# Nanobody design against a Bradyrhizobium GntR family transcriptional regulator

Target sequence: MISKGGDKTNFESSIRAVERETLNDRVYRELRTMIMSGGFVPGAEMKLRTLAQSLHVSLMPVRDAIGRLVVERALKMLPNHRVIVPEITIDEFLEIRRVRILLEGEAAALACAHIGTDGIAELKRLHEKIKSLGTNKQRQFWALNQEFHFTIYEAAKSPLLLSIIESLWLQIGPVFNQIPMNLTSEGARGHQRIITALSSRDAKAARAALTEDLMKGGDRVIATLIQDKQPAG

Starting nanobody, numbered sequentially along the chain: QVQLQESGGGLVQAGGSLRLSCAASGSISSIEVMTWYRQAPGKQREWVATMSSYGYKLYASSVEGRFTLSRDNAKNTVYLQMNSLKPEDTAVYYCNLYDGGGEYWGQGTQVTVSS

This is the structural model for those sequences.
Amino acid sequence: MISKGGDKTNFESSIRAVERETLNDRVYRELRTMIMSGGFVPGAEMKLRTLAQSLHVSLMPVRDAIGRLVVERALKMLPNHRVIVPEITIDEFLEIRRVRILLEGEAAALACAHIGTDGIAELKRLHEKIKSLGTNKQRQFWALNQEFHFTIYEAAKSPLLLSIIESLWLQIGPVFNQIPMNLTSEGARGHQRIITALSSRDAKAARAALTEDLMKGGDRVIATLIQDKQPAG
Amino acid sequence: QVQLQESGGGLVQAGGSLRLSCAASGSISSIEVMTWYRQAPGKQREWVATMSSYGYKLYASSVEGRFTLSRDNAKNTVYLQMNSLKPEDTAVYYCNLYDGGGEYWGQGTQVTVSS
């Protein structure tokens, strides 16, 4: 009379799957956000116990989240099975920037059709916060810059594109932590050009303004990477 | 394999000008980043200027306003125009190239600025 699918069997399988998926996703999202915003320095070892304590979870969700981040190339597993935040070479950064320009420029163009008044207001608030930062606020600057960009990319309404862009930011985010950043009127004008293009629904201008922001920001990263590798002679 | 050849060095009086060239040849796919370094006798090699593939130019504070980068993509050549030269600019100047697949160095060219 009762379905042989076994209420007990279905119920137990369903409960375990939901609970495991949700916890792993939460831990993964927290670690991803920290990486993308420069919360970990390049070369740092990912210590499972310390992370689990900080996140108030057991070791297994952290291990699973780290495994996902290694597959995404946000973290690197060494031959001795330790996991580190990778350092990035100039050649690797150049390749990633080429791909970012293509994808993030498209996301900015798509955002022109979909970003609403609340999205524009959020970009303006983030822009004003960035402008008000003092000179020793590099961590806060990169966190706000990440929020500014992803407010745009989320408005593109393209989940696949967003996930690919996130994977690129996972690779470069830690490098931003290491770079001293002086706010300039040039940087503020770049963000303003993006807001202006989005407000006017001008997809071509939005793509161009974002591309310019990525080129100028990337050139500062390149300059820092070059200065850091200067020969000792 | 890529080869870099610097030229344009020499002896010049203070206040004068020189233009250095760095020509890339061989199996080069693109000029992604071109950098000038210099090394004075007994000193560490120091960064002078960098040009990226998108044309962004960055200069050391000691040369900003006096030195200018430019490029000729048809010849795979980057130039360093050095104006208002000072005795402290005396050094061997090296060019460095990243082409997306590797890093390459030139052999250097001597610049001597007399007072």
């Amino acid at each position: 009379m009762i379905s042989k699918g076994g209420d007990k069997t279905n119920f137990e399988s369903s409960i375990r799957a939901v609970e495991r998926e949700t916890l792993n996703d939460r831990v993964y999202r927290e670690l991803r956000t920290m990486i993308m915003s420069g919360g970990f320095v390049p070369g740092a070892e990912m210590k499972l116990r310390t992370l689990a304590q900080s996140l108030h979870v057991s070791l297994m969700p952290v291990r699973d989240a780290i495994g996902r981040l290694v597959v995404e190339r946000a973290l690197k597993m060494l031959p001795n099975h330790r996991v580190i935040v990778p350092e990035i070479t100039i050649d690797e950064f150049l390749e990633i920037r080429r791909v970012r320009i293509l994808l993030e420029g498209e996301a900015a163009a798509l955002a022109c059709a979909h970003i609403g008044t609340d999205g524009i207001a959020e970009l303006k608030r983030l822009h004003e916060k960035i402008k008000s930062l003092g000179t020793n606020k590099q961590r806060q600057f990169w966190a706000l810059n990440q929020e500014f960009h992803f407010t745009i990319y989320e408005a593109a309404k393209s989940p696949l594109l967003l996930s690919i862009i996130e994977s690129l930011w996972l690779q470069i985010g830690p490098v931003f932590n290491q770079i001293p950043m002086n706010l300039t009127s040039e940087g503020a004008r770049g963000h303003q050009r993006i807001i202006t293009a989005l407000s006017s629904r001008d997809a071509k201008a939005a793509r161009a303004a974002l591309t310019e922001d990525l080129m100028k920001g990337g050139d500062r990263v390149i300059a820092t990477l070059i200065q850091d590798k200067q020969p000792a002679g | 394999q890529v080869q870099l050849q610097e030229s344009g060095g020499g002896l010049v009086q203070a206040g004068g000008s020189l233009r250095l060239s760095c020509a890339a040849s061989g199996s080069i796919s693109s000029i992604e980043v071109m950098t000038w370094y210099r090394q004075a006798p007994g000193k560490q090699r120091e960064w002078v200027a960098t040009m990226s593939s998108y044309g962004y130019k960055l200069y050391a504070s000691s040369v900003e306003g006096r030195f200018t980068l430019s490029r000729d993509n048809a010849k795979n050549t980057v130039y360093l125009q050095m104006n208002s030269l000072k005795p402290e600019d005396t050094a061997v100047y090296y060019c460095n190239l990243y082409d997306g697949g590797g890093e390459y160095w030139g052999q250097g060219t001597q610049v001597t600025v007399s007072s």

All structures and effects here come from a prediction model rather than from measurement, and real binding may differ.

## CDR3 and CDR2 along the target's helices

Step 1. What does Gly100Pro in the nanobody's CDR3 do?

Prediction: Binding is improved. Gly100 only grazes target Asp91, whereas proline rests against target Arg98. Elsewhere, nanobody Ser52, Tyr54 and Tyr98 gain packing on target Asp219, Lys216 and Leu94, respectively. Proline adds nonpolar surface and may also steady the loop. This design becomes the template for further changes.

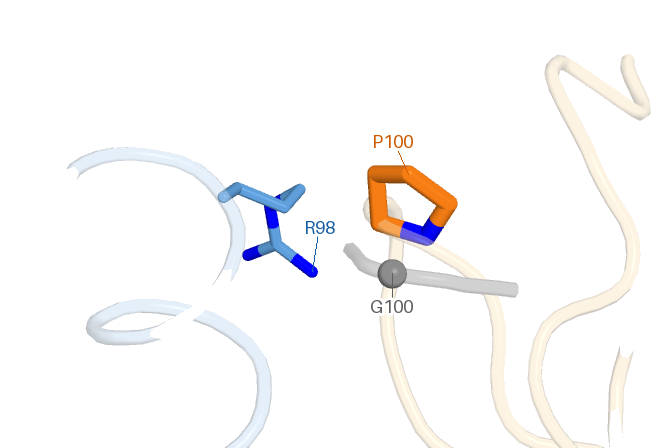
Gly100Pro near target Arg98, with the old binder laid onto the new pose, the old side chain gray, the new one orange and target residues blue. These views use one predicted model apiece and draw its polar contacts as dashes; the text goes by what most predictions agree on, which may be fewer bonds.

Step 2. How do Ser52Tyr and Tyr56Leu fare together in CDR2?

Prediction: The calculation strongly disfavors them. In the template, Ser52 hydrogen-bonds to target Asp219, and Tyr56 lies against target Asp219 and Ala223. The variant cannot be placed reliably. Tyrosine may be too large for the serine's position, or leucine a poor substitute for the flat ring.

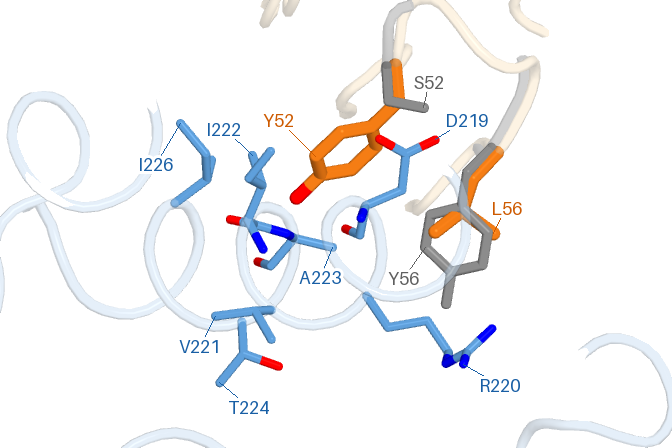
Ser52Tyr and Tyr56Leu laid onto the earlier design's pose, beside target Asp219 and Ala223.

Step 3. What happens with Tyr54His and Leu58Ile, also in CDR2?

Prediction: Binding is essentially unchanged. His54 keeps the tyrosine's contact with target Met215 but not Lys216, and Ile58 keeps the leucine's contact with target Ala223 but not Gln227. Nanobody Glu32 gains packing on target Arg98. These chemically similar replacements seem to preserve enough of the surface, and the template stays.

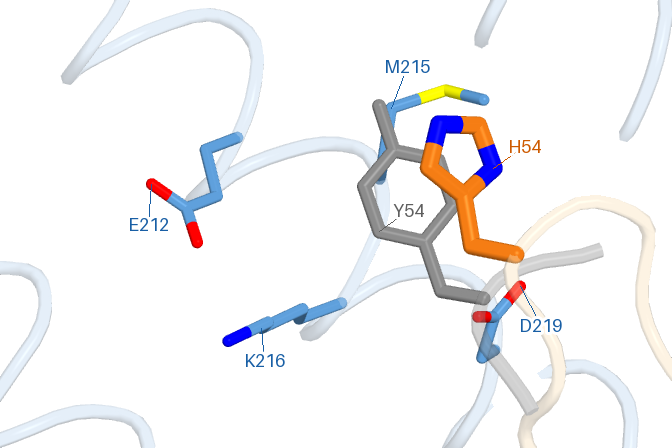
Tyr54His with target Glu212, Met215, Lys216 and Asp219.

Step 4. What is the effect of Ser52Pro in CDR2 with Glu103Met in CDR3?

Prediction: Binding is greatly reduced, and no dependable pose emerges. Proline lacks a hydroxyl to hydrogen-bond with target Asp219, while uncharged methionine cannot maintain Glu103's salt bridge to target Lys229. Either loss could be responsible.

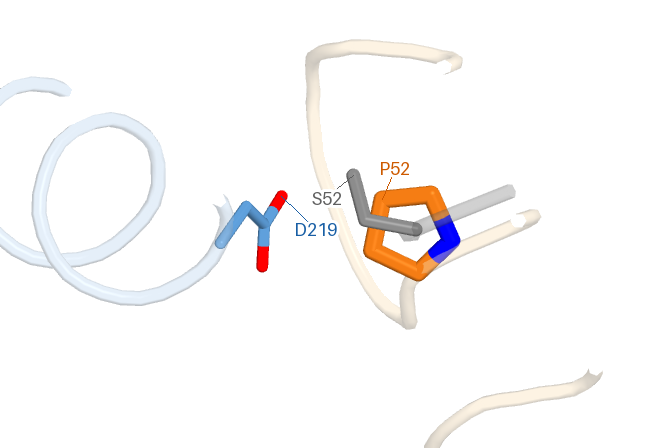
Ser52Pro beside target Asp219.

Step 5. How does the nanobody respond to Tyr56Lys and Tyr98Lys?

Prediction: This pair is heavily disfavored, leaving the binding geometry uncertain. In the template, Tyr56 covers target Asp219 and Ala223, while Tyr98 lies against target Ile90, Asp91 and Leu94 and hydrogen-bonds to Lys229. Although acidic residues are nearby, flexible lysines probably cannot replace the rings' packing, and Lys98 might repel target Lys229.

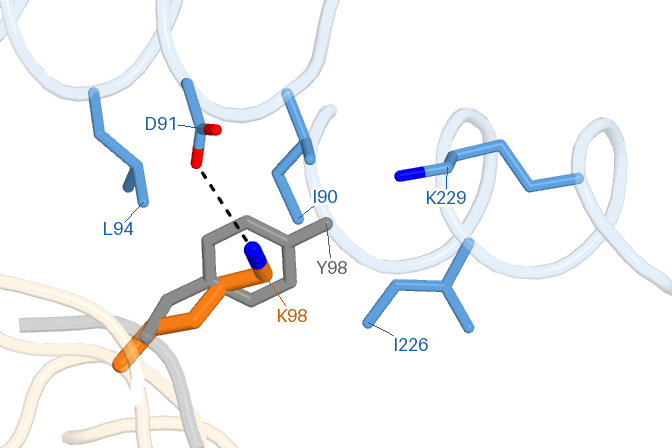
Tyr98Lys among target Ile90, Asp91, Leu94, Ile226 and Lys229.

Step 6. What follows from Ser53Arg and Tyr54Asp in CDR2?

Prediction: Binding falls sharply, and the model finds no convincing placement. Ser53 sits at the edge of contact with target Arg97, Met215 and Asp219, and Tyr54 leans on target Met215 and Lys216. Arginine could be repelled by Arg97, while aspartate gives up the ring's nonpolar surface. Their effects cannot be separated.

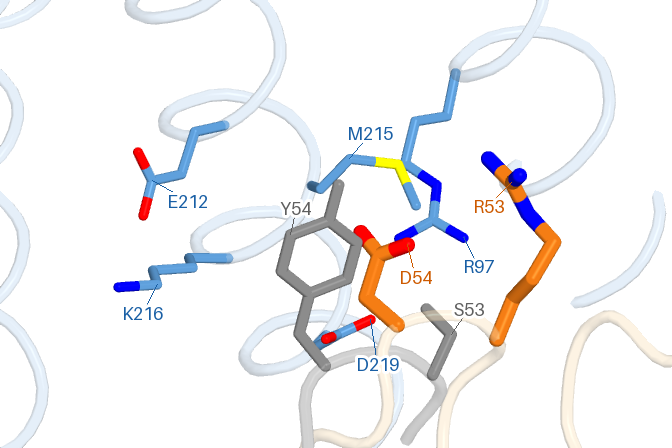
Ser53Arg and Tyr54Asp near target Arg97, Met215, Lys216 and Asp219.

## Around target Arg98 and Ile226

Step 7. What does Glu32Asp do in CDR1?

Prediction: Binding is reduced, and the pose becomes uncertain. Glu32 lies against target Leu94 and forms a salt bridge with target Arg98. Aspartate has the same charge but is one carbon shorter, so reach appears to matter here.

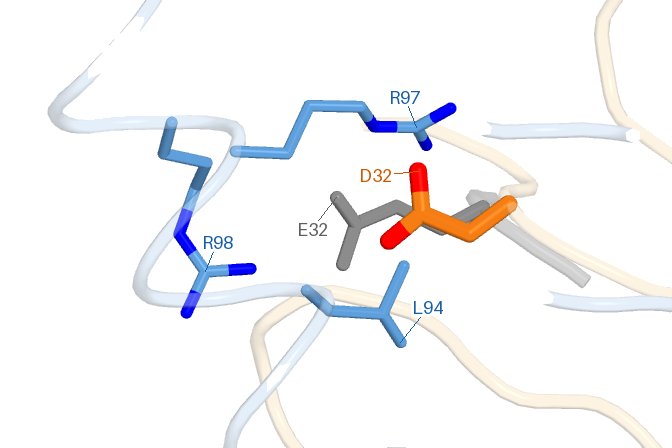
Glu32Asp with target Leu94, Arg97 and Arg98.

Step 8. How do Pro100Val and Gly102Ser affect CDR3?

Prediction: The calculation disfavors the pair and gives no reliable complex. The template's Pro100 touches target Arg98, while Gly102 has no lasting target contact. Either replacement could alter the loop's shape, since proline restricts the backbone and glycine allows unusual turns.

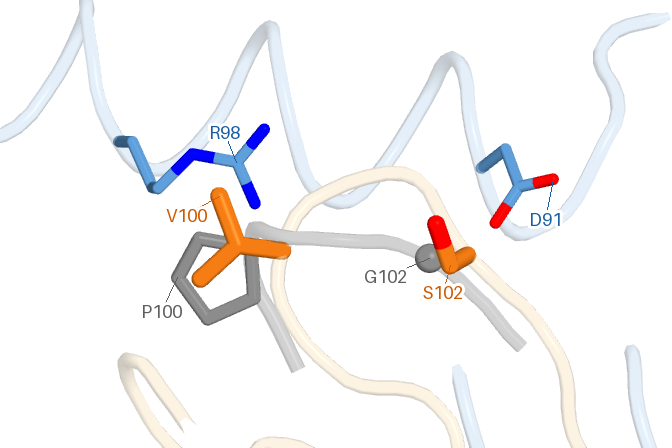
Pro100Val and Gly102Ser near target Asp91 and Arg98.

Step 9. What about Thr50Lys in CDR2?

Prediction: A large reduction in binding results, with no trustworthy pose. Thr50 sits against target Ile226. A long, charged lysine probably cannot fit beside that hydrophobic side chain without crowding it or losing access to water.

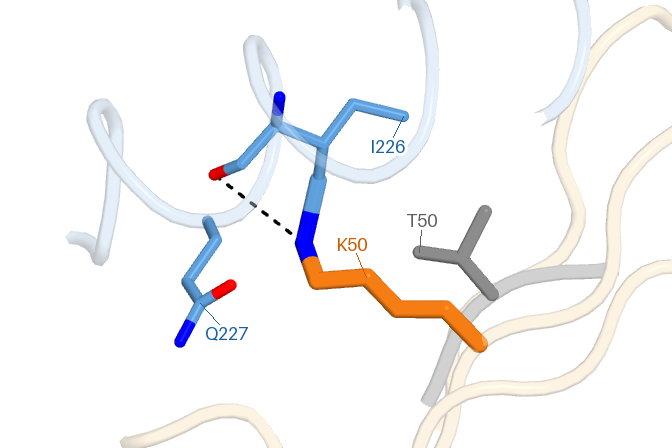
Thr50Lys beside target Ile226 and Gln227.

Step 10. What does Pro100Val do on its own?

Prediction: Binding is about the same. Valine rests on target Arg98 as proline does, suggesting that a compact nonpolar side chain is sufficient and proline's rigidity is not essential. Gly102Ser, alone or in combination with valine, therefore looks responsible for the loss in step 8. The template keeps Pro100.

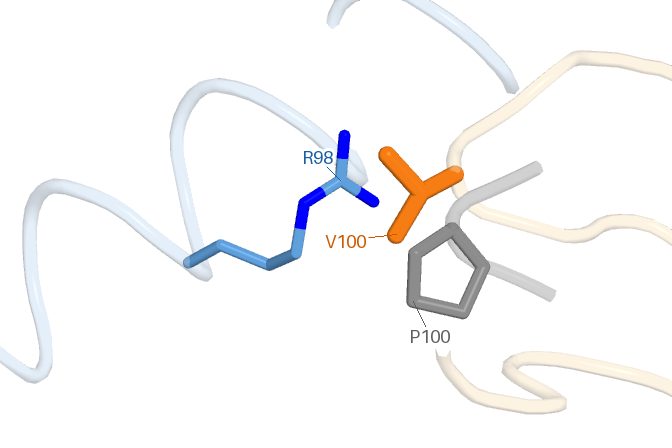
Pro100Val against target Arg98.

## The Asp219 helix and the neighboring loops

Step 11. How does Leu58His fare in CDR2?

Prediction: The calculation is roughly indifferent. Histidine retains leucine's packing on target Ala223 and Gln227 and adds a hydrogen bond to Gln227, but nanobody Tyr56 loses touch with Ala223. The gain and loss may cancel, and Leu58 is retained.

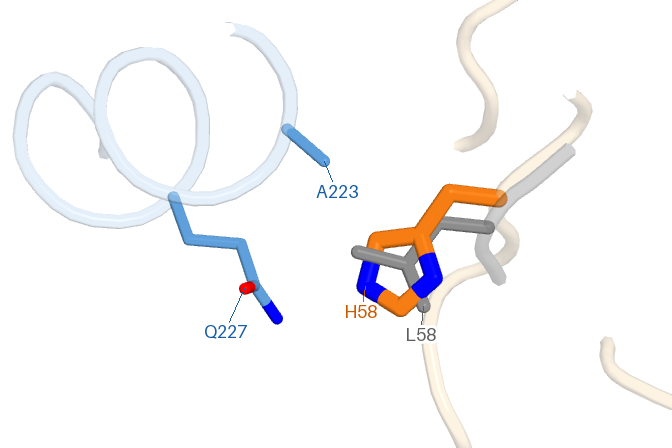
Leu58His with target Ala223 and Gln227.

Step 12. What comes of Ser29Thr in CDR1 with Ser52Thr in CDR2?

Prediction: Binding is improved. Position 29 makes no steady target contact before or after. Thr52 preserves serine's hydrogen bond and packing with target Asp219, and framework residues Tyr37 and Arg45 gain contact with target Pro231. Threonine's branching might steady the loops, but the local contacts do not explain the improvement or single out either change. Both enter the template.

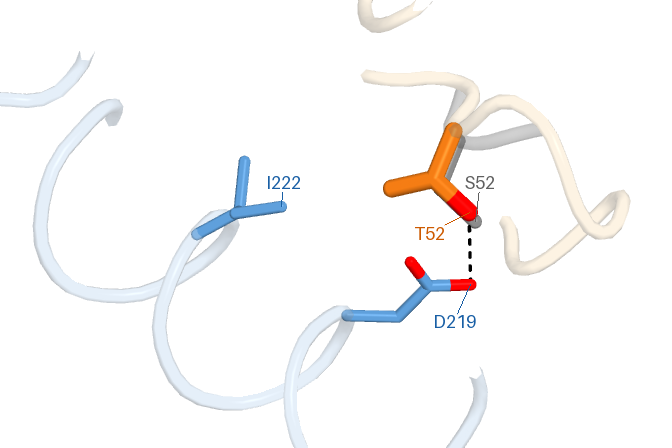
Ser52Thr near target Asp219 and Ile222.

Step 13. What is the result of Leu58Phe in CDR2 with Tyr98Ser in CDR3?

Prediction: The pair is disfavored. Phe58 meets target Ala223 just as leucine does. Ser98, however, only brushes target Ile90 and Leu94, where tyrosine packs against both and against Asp91. Nanobody Thr50 gains contact with target Ile226, while Tyr37 loses target Pro231. Removing the ring at 98 is the likelier cause, though it is not tested alone.

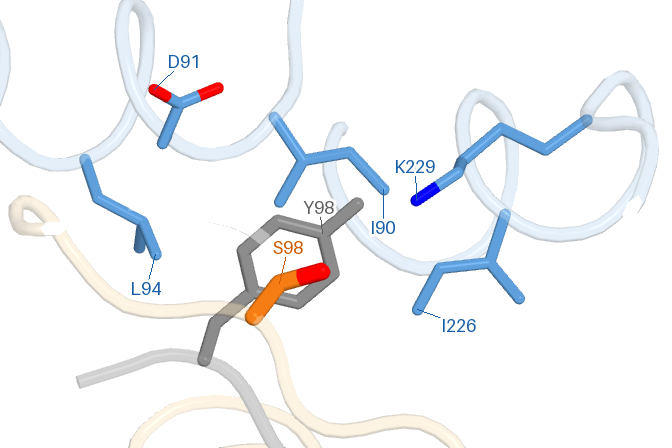
Tyr98Ser among target Ile90, Asp91, Leu94, Ile226 and Lys229.

Step 14. How do Thr52Arg and Ser53Asp behave in CDR2?

Prediction: Binding is much reduced, and the nanobody has no well-defined position. Thr52 hydrogen-bonds to target Asp219, and Ser53 skims target Arg97 and Met215. The new charges look complementary to Asp219 and Arg97, but arginine may be too long, and aspartate could itself be repelled by Asp219.

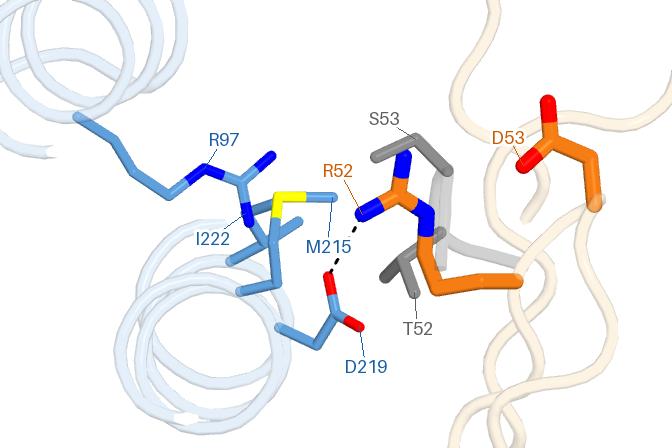
Thr52Arg and Ser53Asp near target Arg97, Met215, Asp219 and Ile222.

Step 15. What happens with Val33Ala in CDR1 and Ser53Gly in CDR2?

Prediction: The calculation strongly favors them. Val33 packs against target Leu94, Ile222 and Ile226, whereas alanine only grazes the isoleucines. Position 53 trades faint contact with target Arg97 and Met215 for faint contact with Asp219, and nanobody Thr52 now also reaches target Ala223. Smaller residues may let the loops settle better against the helix, although neither change can be credited alone. Both join the template.

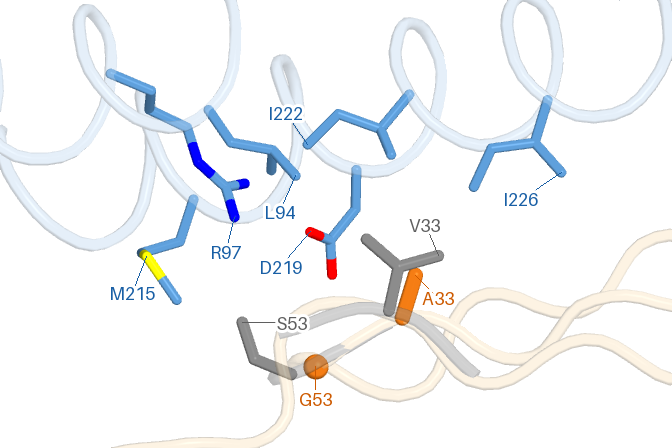
Val33Ala and Ser53Gly with target Leu94, Arg97, Met215, Asp219, Ile222 and Ile226.

Step 16. What do Gly53Tyr in CDR2 and Gly102Arg in CDR3 do?

Prediction: Binding is reduced. Despite its size, Tyr53 only skims target Asp219, as glycine does, and Arg102 loses glycine's slight contact with target Asp91. Nanobody Tyr98 and the Gly101 backbone gain hydrogen bonds to Asp91. However, Glu32 loses its salt bridge to target Arg98, and Tyr98 loses its packing on target Ile226 and hydrogen bond to Lys229. These losses seem to outweigh the gains, and the template stays.

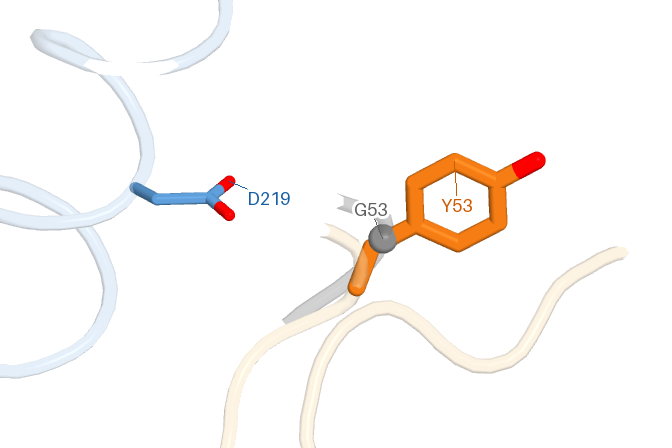
Gly53Tyr beside target Asp219.

## The complex and the target's preferences

The best design is the template from step 15, carrying Ser29Thr, Val33Ala, Ser52Thr, Ser53Gly and Gly100Pro. Its interface is modelled confidently, and its predicted binding is greatly improved over the start.

Its sequence: QVQLQESGGGLVQAGGSLRLSCAASGSITSIEAMTWYRQAPGKQREWVATMTGYGYKLYASSVEGRFTLSRDNAKNTVYLQMNSLKPEDTAVYYCNLYDPGGEYWGQGTQVTVSS

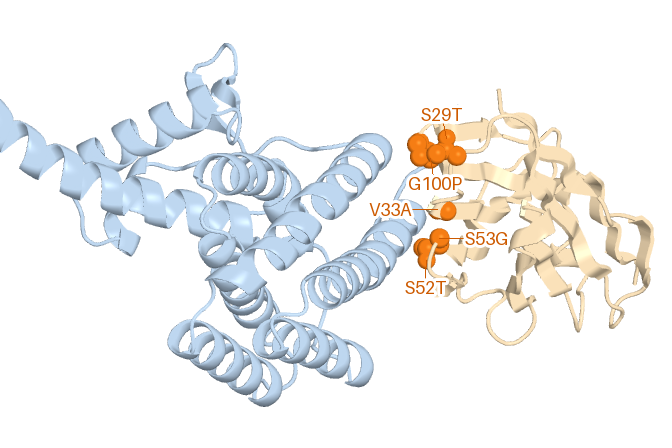
The whole final complex, with the target pale blue, the nanobody pale orange and side chains that differ from the start as orange spheres.

Around target Ile90, Leu94 and Arg98, the predictions favor glutamate at nanobody position 32 for its salt bridge, tyrosine at 98 for broad packing, and proline or valine at 100. Target Lys229 is met by nanobody Tyr98 and Glu103, although the latter also lies near the like charge of target Asp91.

Along the helix bearing target Asp219, they favor a small hydroxyl side chain at nanobody position 52 and rings at 54 and 56. Position 58 is more tolerant, accepting histidine or, alongside His54, isoleucine. Framework residues Tyr37 and Arg45 cover target Pro231, and Trp47 meets target Gln227.

The predictions also favor alanine at 33 together with glycine at 53, and keeping glycine at 102. They argue against shortening Glu32 or placing lysine at 50. On the less direct evidence of paired changes, they also disfavor bulky residues or proline at 52, charges at 53, and replacing the interface tyrosines with small or charged side chains.